# Fitting a nanobody to the strands and loops of IraM

The binding site on IraM, an anti-adapter protein from Enterobacteriaceae, posed a problem of mixed chemistry. Its strands carried aromatic and aliphatic side chains, while the neighboring loops were polar and rich in arginine. A binder had to cover the greasy surface without leaving polar groups buried and unpaired.

The target sequence: MEWKVVETIASPESGTIFCKVETQYGLNYILWLKGDYYVRTGEIITTSNRGILINDRRRRVWIAQAMPFTSIGWMGFKQKNACPRQPARDGSSVHG

The starting nanobody: QVQLVESGGGSVQAGGSLRLSCAASGKTFSLQILGWFRQAPGKEREGVAALLRILGLTYYADSVKGRFTVSLDNAKNTVYLQMNSLKPEDTALYYCAAARRIGLWFFDPKEYDYWGQGTQVTVSA

In silico complex, binder last:
Amino acid sequence: MEWKVVETIASPESGTIFCKVETQYGLNYILWLKGDYYVRTGEIITTSNRGILINDRRRRVWIAQAMPFTSIGWMGFKQKNACPRQPARDGSSVHG
Amino acid sequence: QVQLVESGGGSVQAGGSLRLSCAASGKTFSLQILGWFRQAPGKEREGVAALLRILGLTYYADSVKGRFTVSLDNAKNTVYLQMNSLKPEDTALYYCAAARRIGLWFFDPKEYDYWGQGTQVTVSA
């Protein structure tokens, strides 16, 4: 199974990266990722009997929760985690 | 705060089938991954099958793929392992396991928080 990361929201307060992911079959999920790796938009999460890989590499992350995507839920994560950091020049979210 | 109890083990001849059950009780709503492991005498515990509870995705060890099917009945909080085309090398003590998070390795026992007592499966030639 492959999940394309289409958007991320960092939550420094909880140490969580919320990932909107899209499967190759068009289903969308929200994953709550924790660990030492900051997952970015455009990366591919692969799941198999070998576990979780990100762009074909083992990273120190785990999925604390997974849920079906809803626009209301995702907008809630975005609003709760909005910060004074300026948006990217093309409208993408940028941290740092 | 979660208890797992396996049942359905027994003896069968090669080519036979068995269905294992794992009844979960307690705070089962928090579980994100459910797994089946097995341990033959003198060997290390190995992963057999895993199920990501919310996503409904399943994964299998290469040695059992196509023969075993893991499933979940959410209403009964029960995980099943349907084992078909059994071979003598499938003989082992089978354990149900569960975790509150989906770790890096679906078949690493250290990634699981809760374990059952095990149920014996014996497959004779």
């Amino acid at each position: 199974m492959e999940w394309k990361v289409v958007e991320t929201i960092a939550s420094p307060e909880s140490g969580t990266i919320f990932c909107k992911v899209e499967t190759q079959y068009g289903l969308n999920y929200i994953l709550w990722l924790k660990g030492d790796y900051y997952v970015r938009t455009g990366e591919i999460i692969t799941t198999s009997n070998r576990g979780i890989l990100i762009n074909d590499r083992r990273r120190r992350v785990w999925i604390a929760q997974a849920m079906p995507f809803t626009s209301i839920g995702w907008m809630g994560f975005k609003q709760k985690n909005a910060c004074p950091r300026q948006p990217a020049r093309d409208g993408s979210s940028v941290h740092g | 705060q979660v208890q797992l109890v396996e049942s359905g083990g027994g003896s069968v001849q090669a080519g036979g089938s068995l269905r294992l059950s794992c009844a979960a009780s307690g705070k089962t709503f928090s579980l994100q991954i459910l797994g089946w492991f097995r341990q033959a005498p003198g060997k290390e515990r190995e992963g057999v099958a895993a199920l990501l509870r919310i996503l409904g995705l399943t994964y299998y060890a290469d040695s059992v793929k196509g023969r075993f099917t893991v499933s979940l009945d959410n209403a009964k909080n029960t995980v099943y392992l349907q084992m078909n085309s059994l071979k003598p090398e499938d003989t082992a003590l089978y354990y149900c396991a569960a975790a509150r998070r989906i770790g890096l390795w679906f078949f690493d026992p250290k990634e699981y928080d809760y374990w059952g007592q095990g149920t014996q499966v014996t497959v004779s030639a």

Numbering runs sequentially along each chain, with no antibody scheme. Every structure and effect on binding here came from computation rather than experiment. In each round, a script made substitutions in the parent, the best design up to that point.

## Round 1: L55F

Predicted affinity for the L55F variant went up sharply. In CDR2, L55 had rested against the target's W3, Y29 and A66. Phenylalanine kept those contacts and reached L31 as well, so a broader, flat ring probably filled this aromatic patch better. The neighboring binder residue I54 also settled onto the target's Y29 and A66, although the binder's Q32 and L57 lost some packing. This variant became the parent.

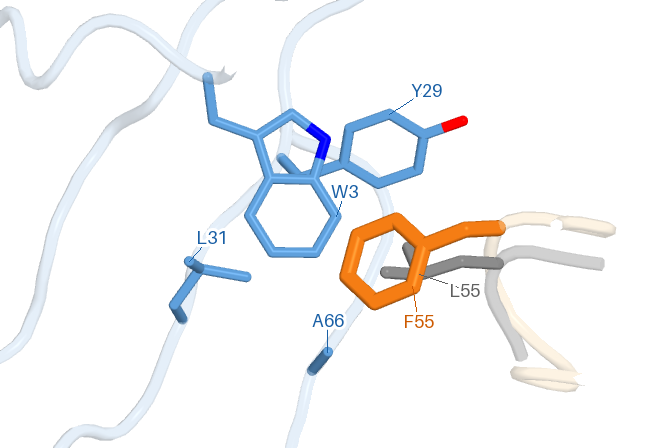
L55F beside the target's W3, Y29, L31 and A66, with the old side chain in gray, the new one in orange and target residues in blue. Each close-up shows one of several predicted models, with close polar atoms joined by dashes; the description keeps to bonds found in a majority of the models.

## Round 2: Y59F and L104D

Binding-wise, this pair was predicted to be severely impaired, and no reliable complex emerged. Y59 in CDR2 had hydrogen-bonded to the target's T47, while L104 in CDR3 had lain against the target's R58, R59 and V61. Aspartate might seem a natural partner for arginines, but their side chains also offer hydrocarbon surface that suits leucine. Either substitution could have been responsible, and neither was kept.

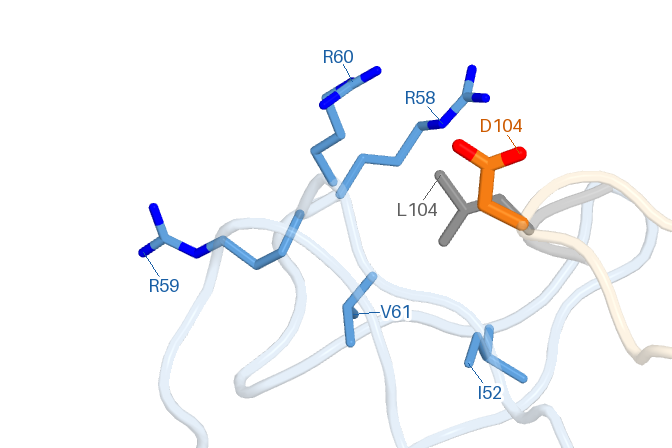
L104D with the target's I52, R58, R59, R60 and V61.

## Round 3: I54V and R101L

The modelled interface after I54V and R101L was plausibly far less stable. In CDR2, the shorter V54 kept the target's A66 but lost Y29 and M67. In CDR3, L101 still touched the target's W62 and added A64. Farther away, the binder's framework residues Y60 and D62 lost their hydrogen bonds to the target's N49, suggesting a wider shift in fit. The parent stayed.

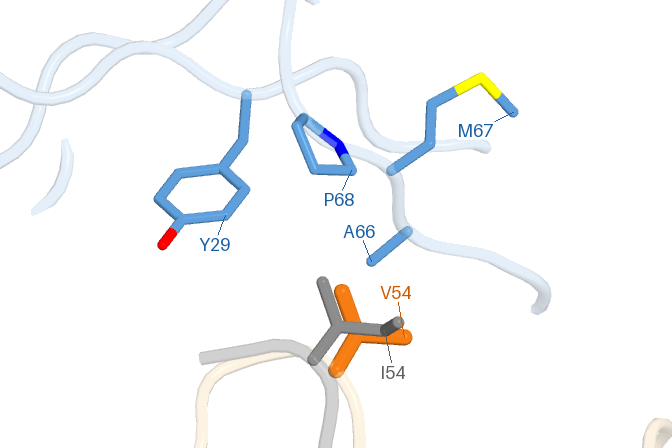
I54V with the target's Y29, A66, M67 and P68.

## Round 4: Q32R

Predicted affinity for Q32R dropped steeply. This CDR1 glutamine had only grazed the target's A64, Q65 and A66, whereas arginine packed against Q65 and hydrogen-bonded to it. Meanwhile, the binder's I54 lost the target's Y29, and L104 lost the target's R59. The long, charged side chain may have won its bond by disturbing packing elsewhere, and it was dropped.

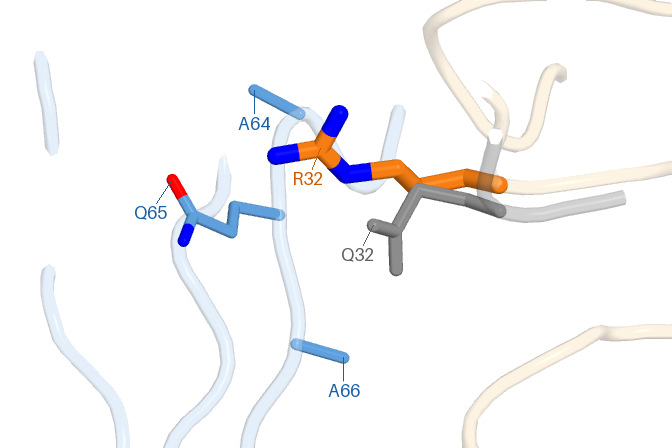
Q32R with the target's A64, Q65 and A66.

## Round 5: F55L and L104D

Binding was predicted to be much weaker for this pair, with no dependable pose. Reverting F55 removed the ring from the target's W3 and Y29 patch, leaving the starting sequence plus L104D. Since the starting design had formed a defined interface, this implicated the aspartate, perhaps because of the cost of burying a charge near the target's I52 and V61. Both substitutions were discarded.

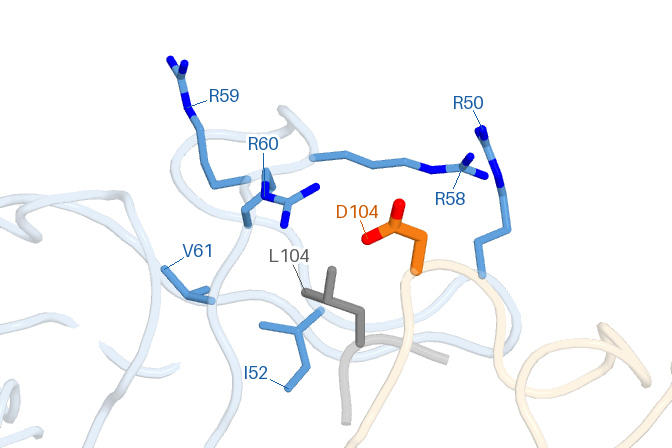
L104D with the target's R50, I52, R58, R59, R60 and V61.

## Round 6: I54V and L57T

With these CDR2 substitutions, the computed interface was plausibly more stable. This time V54 retained isoleucine's contacts with the target's Y29, A66 and M67, and T57 touched the target's M1 as leucine had. The binder's L52 gained the target's W3, while W105 lost the target's R50. Smaller side chains may have let the loop seat more closely, though neither could be credited alone. Both went into the new parent.

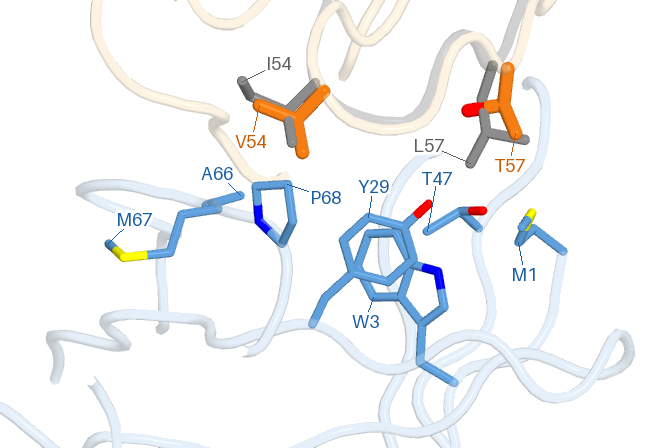
I54V and L57T with the target's M1, W3, Y29, T47, A66, M67 and P68.

## Round 7: F55W and L104I

Predicted affinity for this variant fell a long way. W55 kept phenylalanine's partners and added the target's M1, but the binder's L52 lost the target's W3, and V54 lost M67. I104 preserved the backbone hydrogen bond to the target's I52 while its packing moved from I52 and R58 toward R60 and W62. Both replacements were hydrophobic, so shape was the likelier problem. Neither was retained.

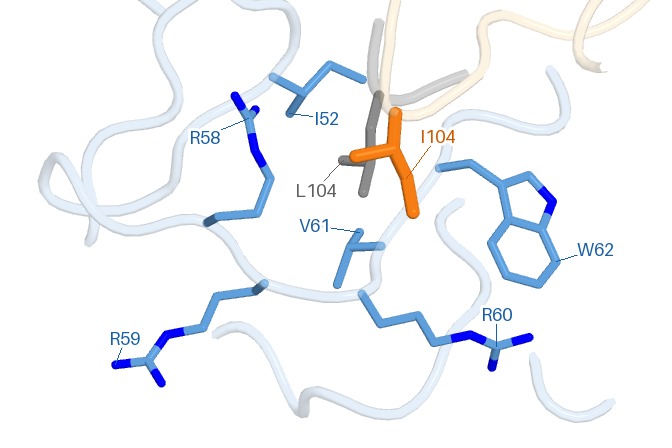
L104I with the target's I52, R58, R59, R60, V61 and W62.

## Round 8: T57G

In predicted binding, T57G was impaired. Threonine had leaned on the target's M1, which glycine scarcely reached. The binder's F55 picked up M1 instead, but that apparently did not make up for the missing side chain or a more flexible loop. The parent kept T57.

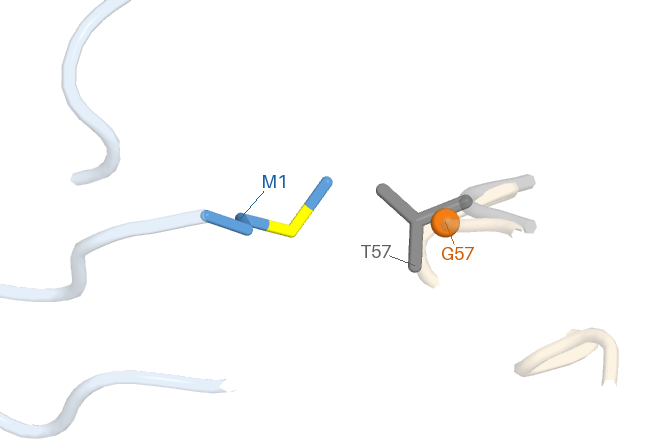
T57G with the target's M1.

## Round 9: Q32R and W105G

The modelled interface after this pair was plausibly much less stable, and no convincing pose was found. In the current parent, Q32 hydrogen-bonded to the backbone of the target's A66, and W105 in CDR3 lay against the target's R58. Glycine removed that ring entirely, but Q32R had already fared badly alone, so glycine's share was unclear. Both were rejected.

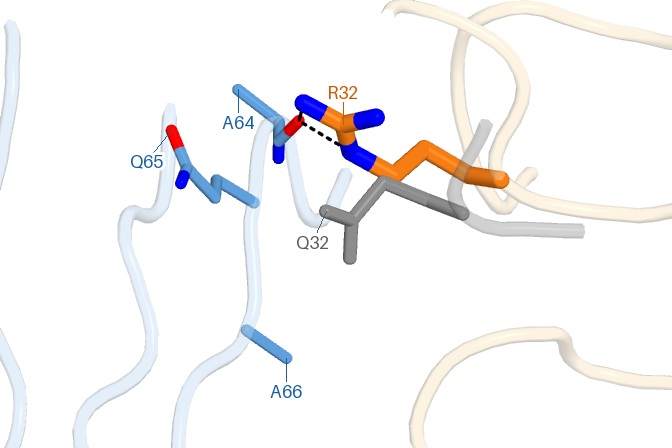
Q32R with the target's A64, Q65 and A66.

## Round 10: F55T and G103L

Predicted affinity plunged with F55T and G103L, and the binder had no trustworthy placement. Threonine was probably too small and polar to cover the target's W3, Y29, L31 and A66. Leucine added bulk in CDR3, where G103 had just skimmed the target's I52 and W62. The effects could not be separated, and the parent stood.

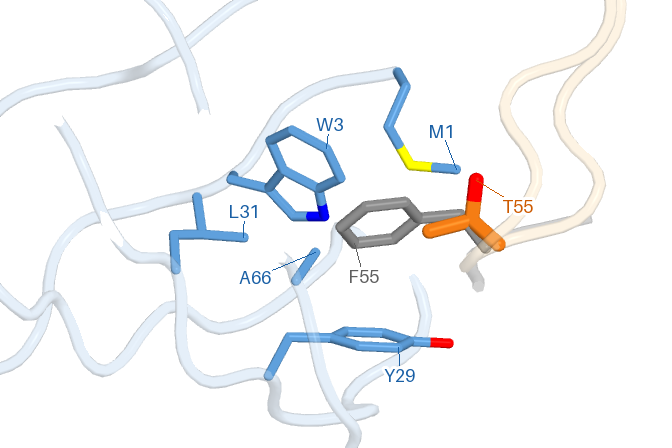
F55T with the target's M1, W3, Y29, L31 and A66.

## Round 11: R101A and L104G

For this pair, predicted binding was heavily impaired. A101 gave up arginine's packing on the target's W62. G104 lost both the backbone hydrogen bond to the target's I52 and leucine's packing on I52, R58 and V61. The framework's bonds to the target's N49 also disappeared. Trimming both side chains likely left CDR3 with too little grip, and the variant was set aside.

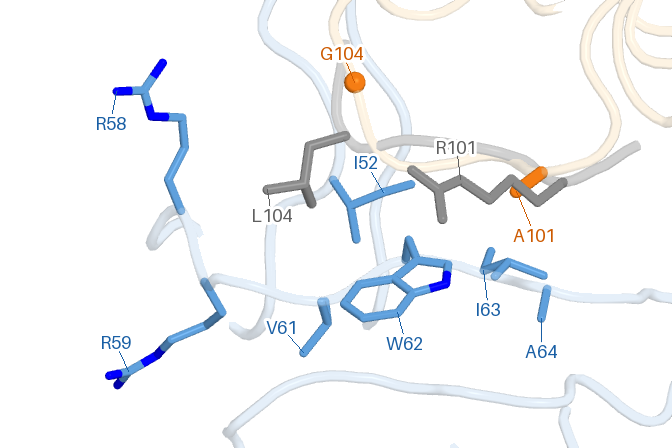
L104G and R101A with the target's I52, R58, R59, V61, W62, I63 and A64.

## Round 12: Y59F

The computed interface after Y59F was plausibly less stable. Phenylalanine still lay against the target's T47 and S48, and also touched N49, but the hydrogen bond to T47 was gone. As only the hydroxyl had been removed, that bond seemed to matter on this polar stretch. Tyrosine stayed.

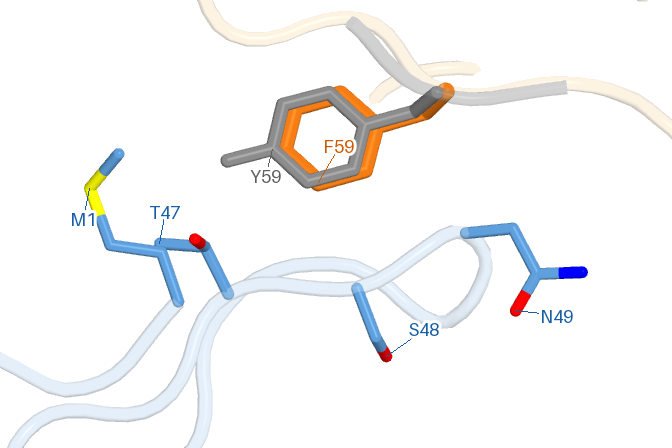
Y59F with the target's M1, T47, S48 and N49.

## Round 13: Y59P and L104G

Predicted affinity for this variant went down substantially. P59 lost tyrosine's hold on the target's T47 and only brushed S48 and N49. G104 made backbone hydrogen bonds to the target's I52 and R58, but leucine's packing was gone. Those bonds apparently could not offset the combined side-chain losses, and neither substitution was kept.

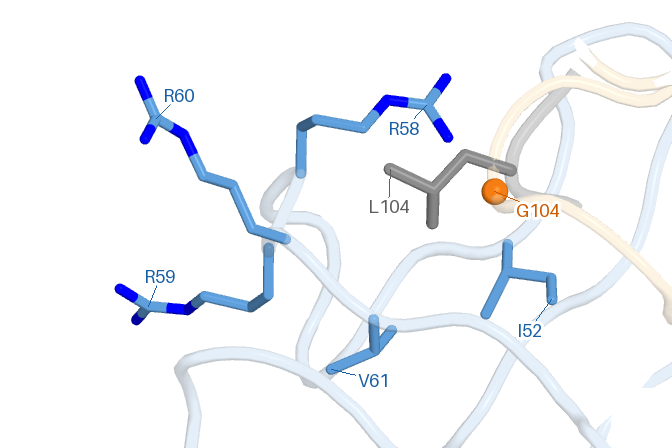
L104G with the target's I52, R58, R59, R60 and V61.

## Round 14: G103P

Binding-wise, G103P was predicted to be much worse. Glycine had made little contact with the target, as did proline, so the contacts did not explain the loss. However, its binder neighbors I102 and L104 paired their backbones with the target's I63 and I52, respectively. That arrangement may need glycine's flexibility or small size, which would also fit the round with G103L. Glycine remained.

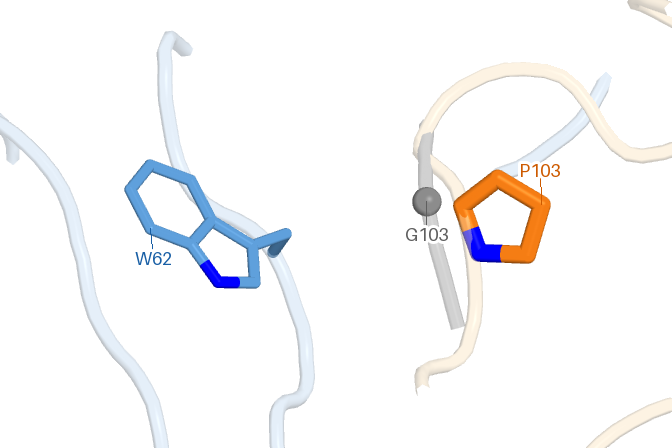
G103P with the target's W62.

## Round 15: V54N

After V54N, the modelled interface was plausibly less stable. Asparagine gained a hydrogen bond to the backbone of the target's A66 but surrendered valine's packing on Y29, A66 and M67. This largely nonpolar spot seemed to favor hydrophobic contact over a polar bond, and the parent kept V54.

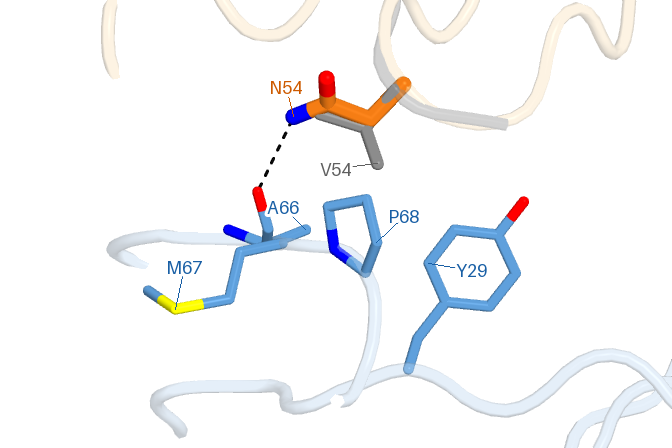
V54N with the target's Y29, A66, M67 and P68.

## Round 16: R101K

Predicted affinity for R101K stayed about the same. Lysine lay against the target's W62 as arginine had. Both offer a long hydrocarbon stem and a positive tip, which can suit a tryptophan ring. With no clear gain, the parent kept R101.

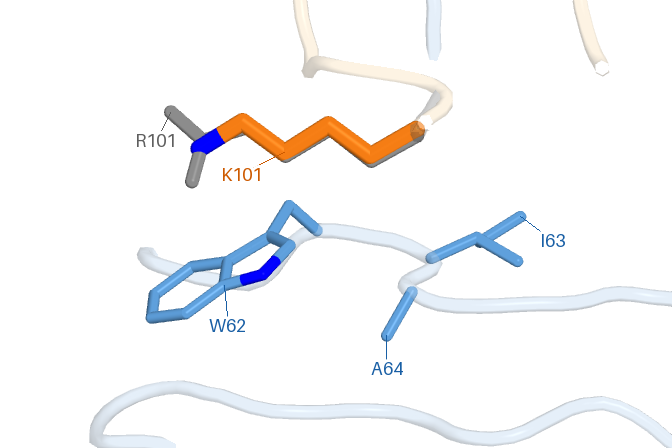
R101K with the target's W62, I63 and A64.

## Round 17: W105Y

Predicted binding for W105Y was essentially unchanged. Tyrosine preserved the packing on the target's R58 and added a hydrogen bond to it. Either aromatic ring seemed adequate beside this arginine, with the extra bond bringing no clear benefit. W105 stayed.

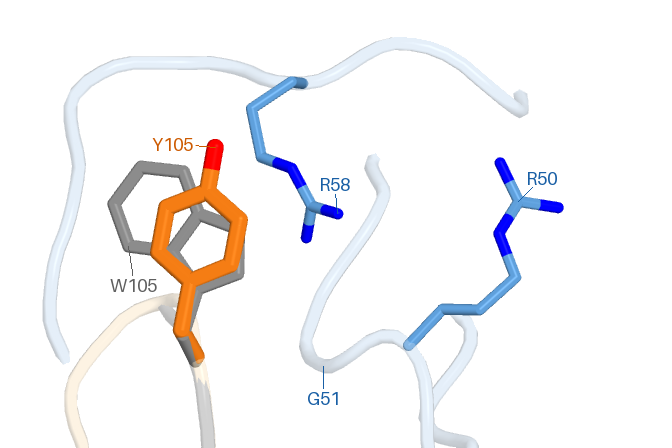
W105Y with the target's R50, G51 and R58.

## Round 18: Y59R and F106I

The computed interface for this pair was plausibly far less stable, and no credible pose resulted. The binder's Y59 and the CDR3 residue F106 had both pressed against the target's T47, with F106 also covering G51 and I52. Losing both rings may have dismantled that shared patch, though either change might have sufficed. Neither was adopted.

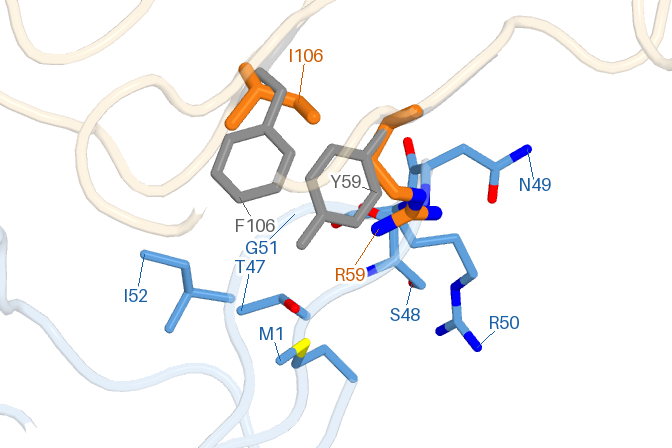
Y59R and F106I, laid onto the parent's pose, with the target's M1, T47, S48, N49, R50, G51 and I52.

## Round 19: T57V and R101L

Predicted affinity for this variant declined sharply. V57 still touched the target's M1, but L101 moved from the target's W62 to A64. The binder's L104 shifted off the target's R58 toward R60 and W62, and L52 lost the target's W3. R101L had now appeared in both this poor variant and that of round 3, making it the likelier culprit, although it was never tested alone. The parent was retained.

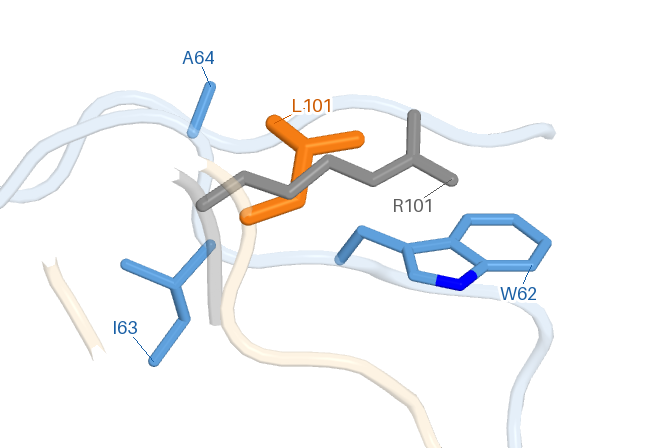
R101L with the target's W62, I63 and A64.

## What the predictions favor at this site

The best design was the parent from round 6, carrying I54V, L55F and L57T. Its modelled interface was confident, and it was predicted to bind far better than the starting nanobody.

Its sequence: QVQLVESGGGSVQAGGSLRLSCAASGKTFSLQILGWFRQAPGKEREGVAALLRVFGTTYYADSVKGRFTVSLDNAKNTVYLQMNSLKPEDTALYYCAAARRIGLWFFDPKEYDYWGQGTQVTVSA

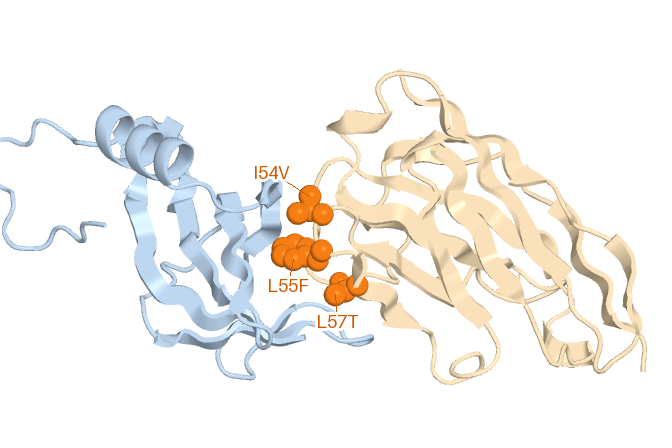
The final complex, with the target in pale blue, the binder in pale orange and side chains that differ from the start as orange spheres.

In CDR2, the predictions favored phenylalanine at 55 over the target's W3, Y29, L31 and A66, supported by a small hydrophobic residue at 54 and threonine at 57. On the polar side, they favored tyrosine at 59 for its hydrogen bond to the target's T47, while framework residues Y60 and D62 held the target's N49.

In CDR3, they favored glycine at 103 between the backbone-paired I102 and L104, with the leucine covering the target's I52, R58 and V61. Arginine or lysine at 101 suited the target's W62, and tryptophan or tyrosine at 105 suited its R58. F106 covered the target's T47, G51 and I52, though its role was never isolated.

The predictions argued against arginine at 32, asparagine at 54, glycine at 57, proline at 103 and aspartate at 104. An added hydrogen bond did not by itself improve predicted binding, and it accompanied a decline where packing was lost.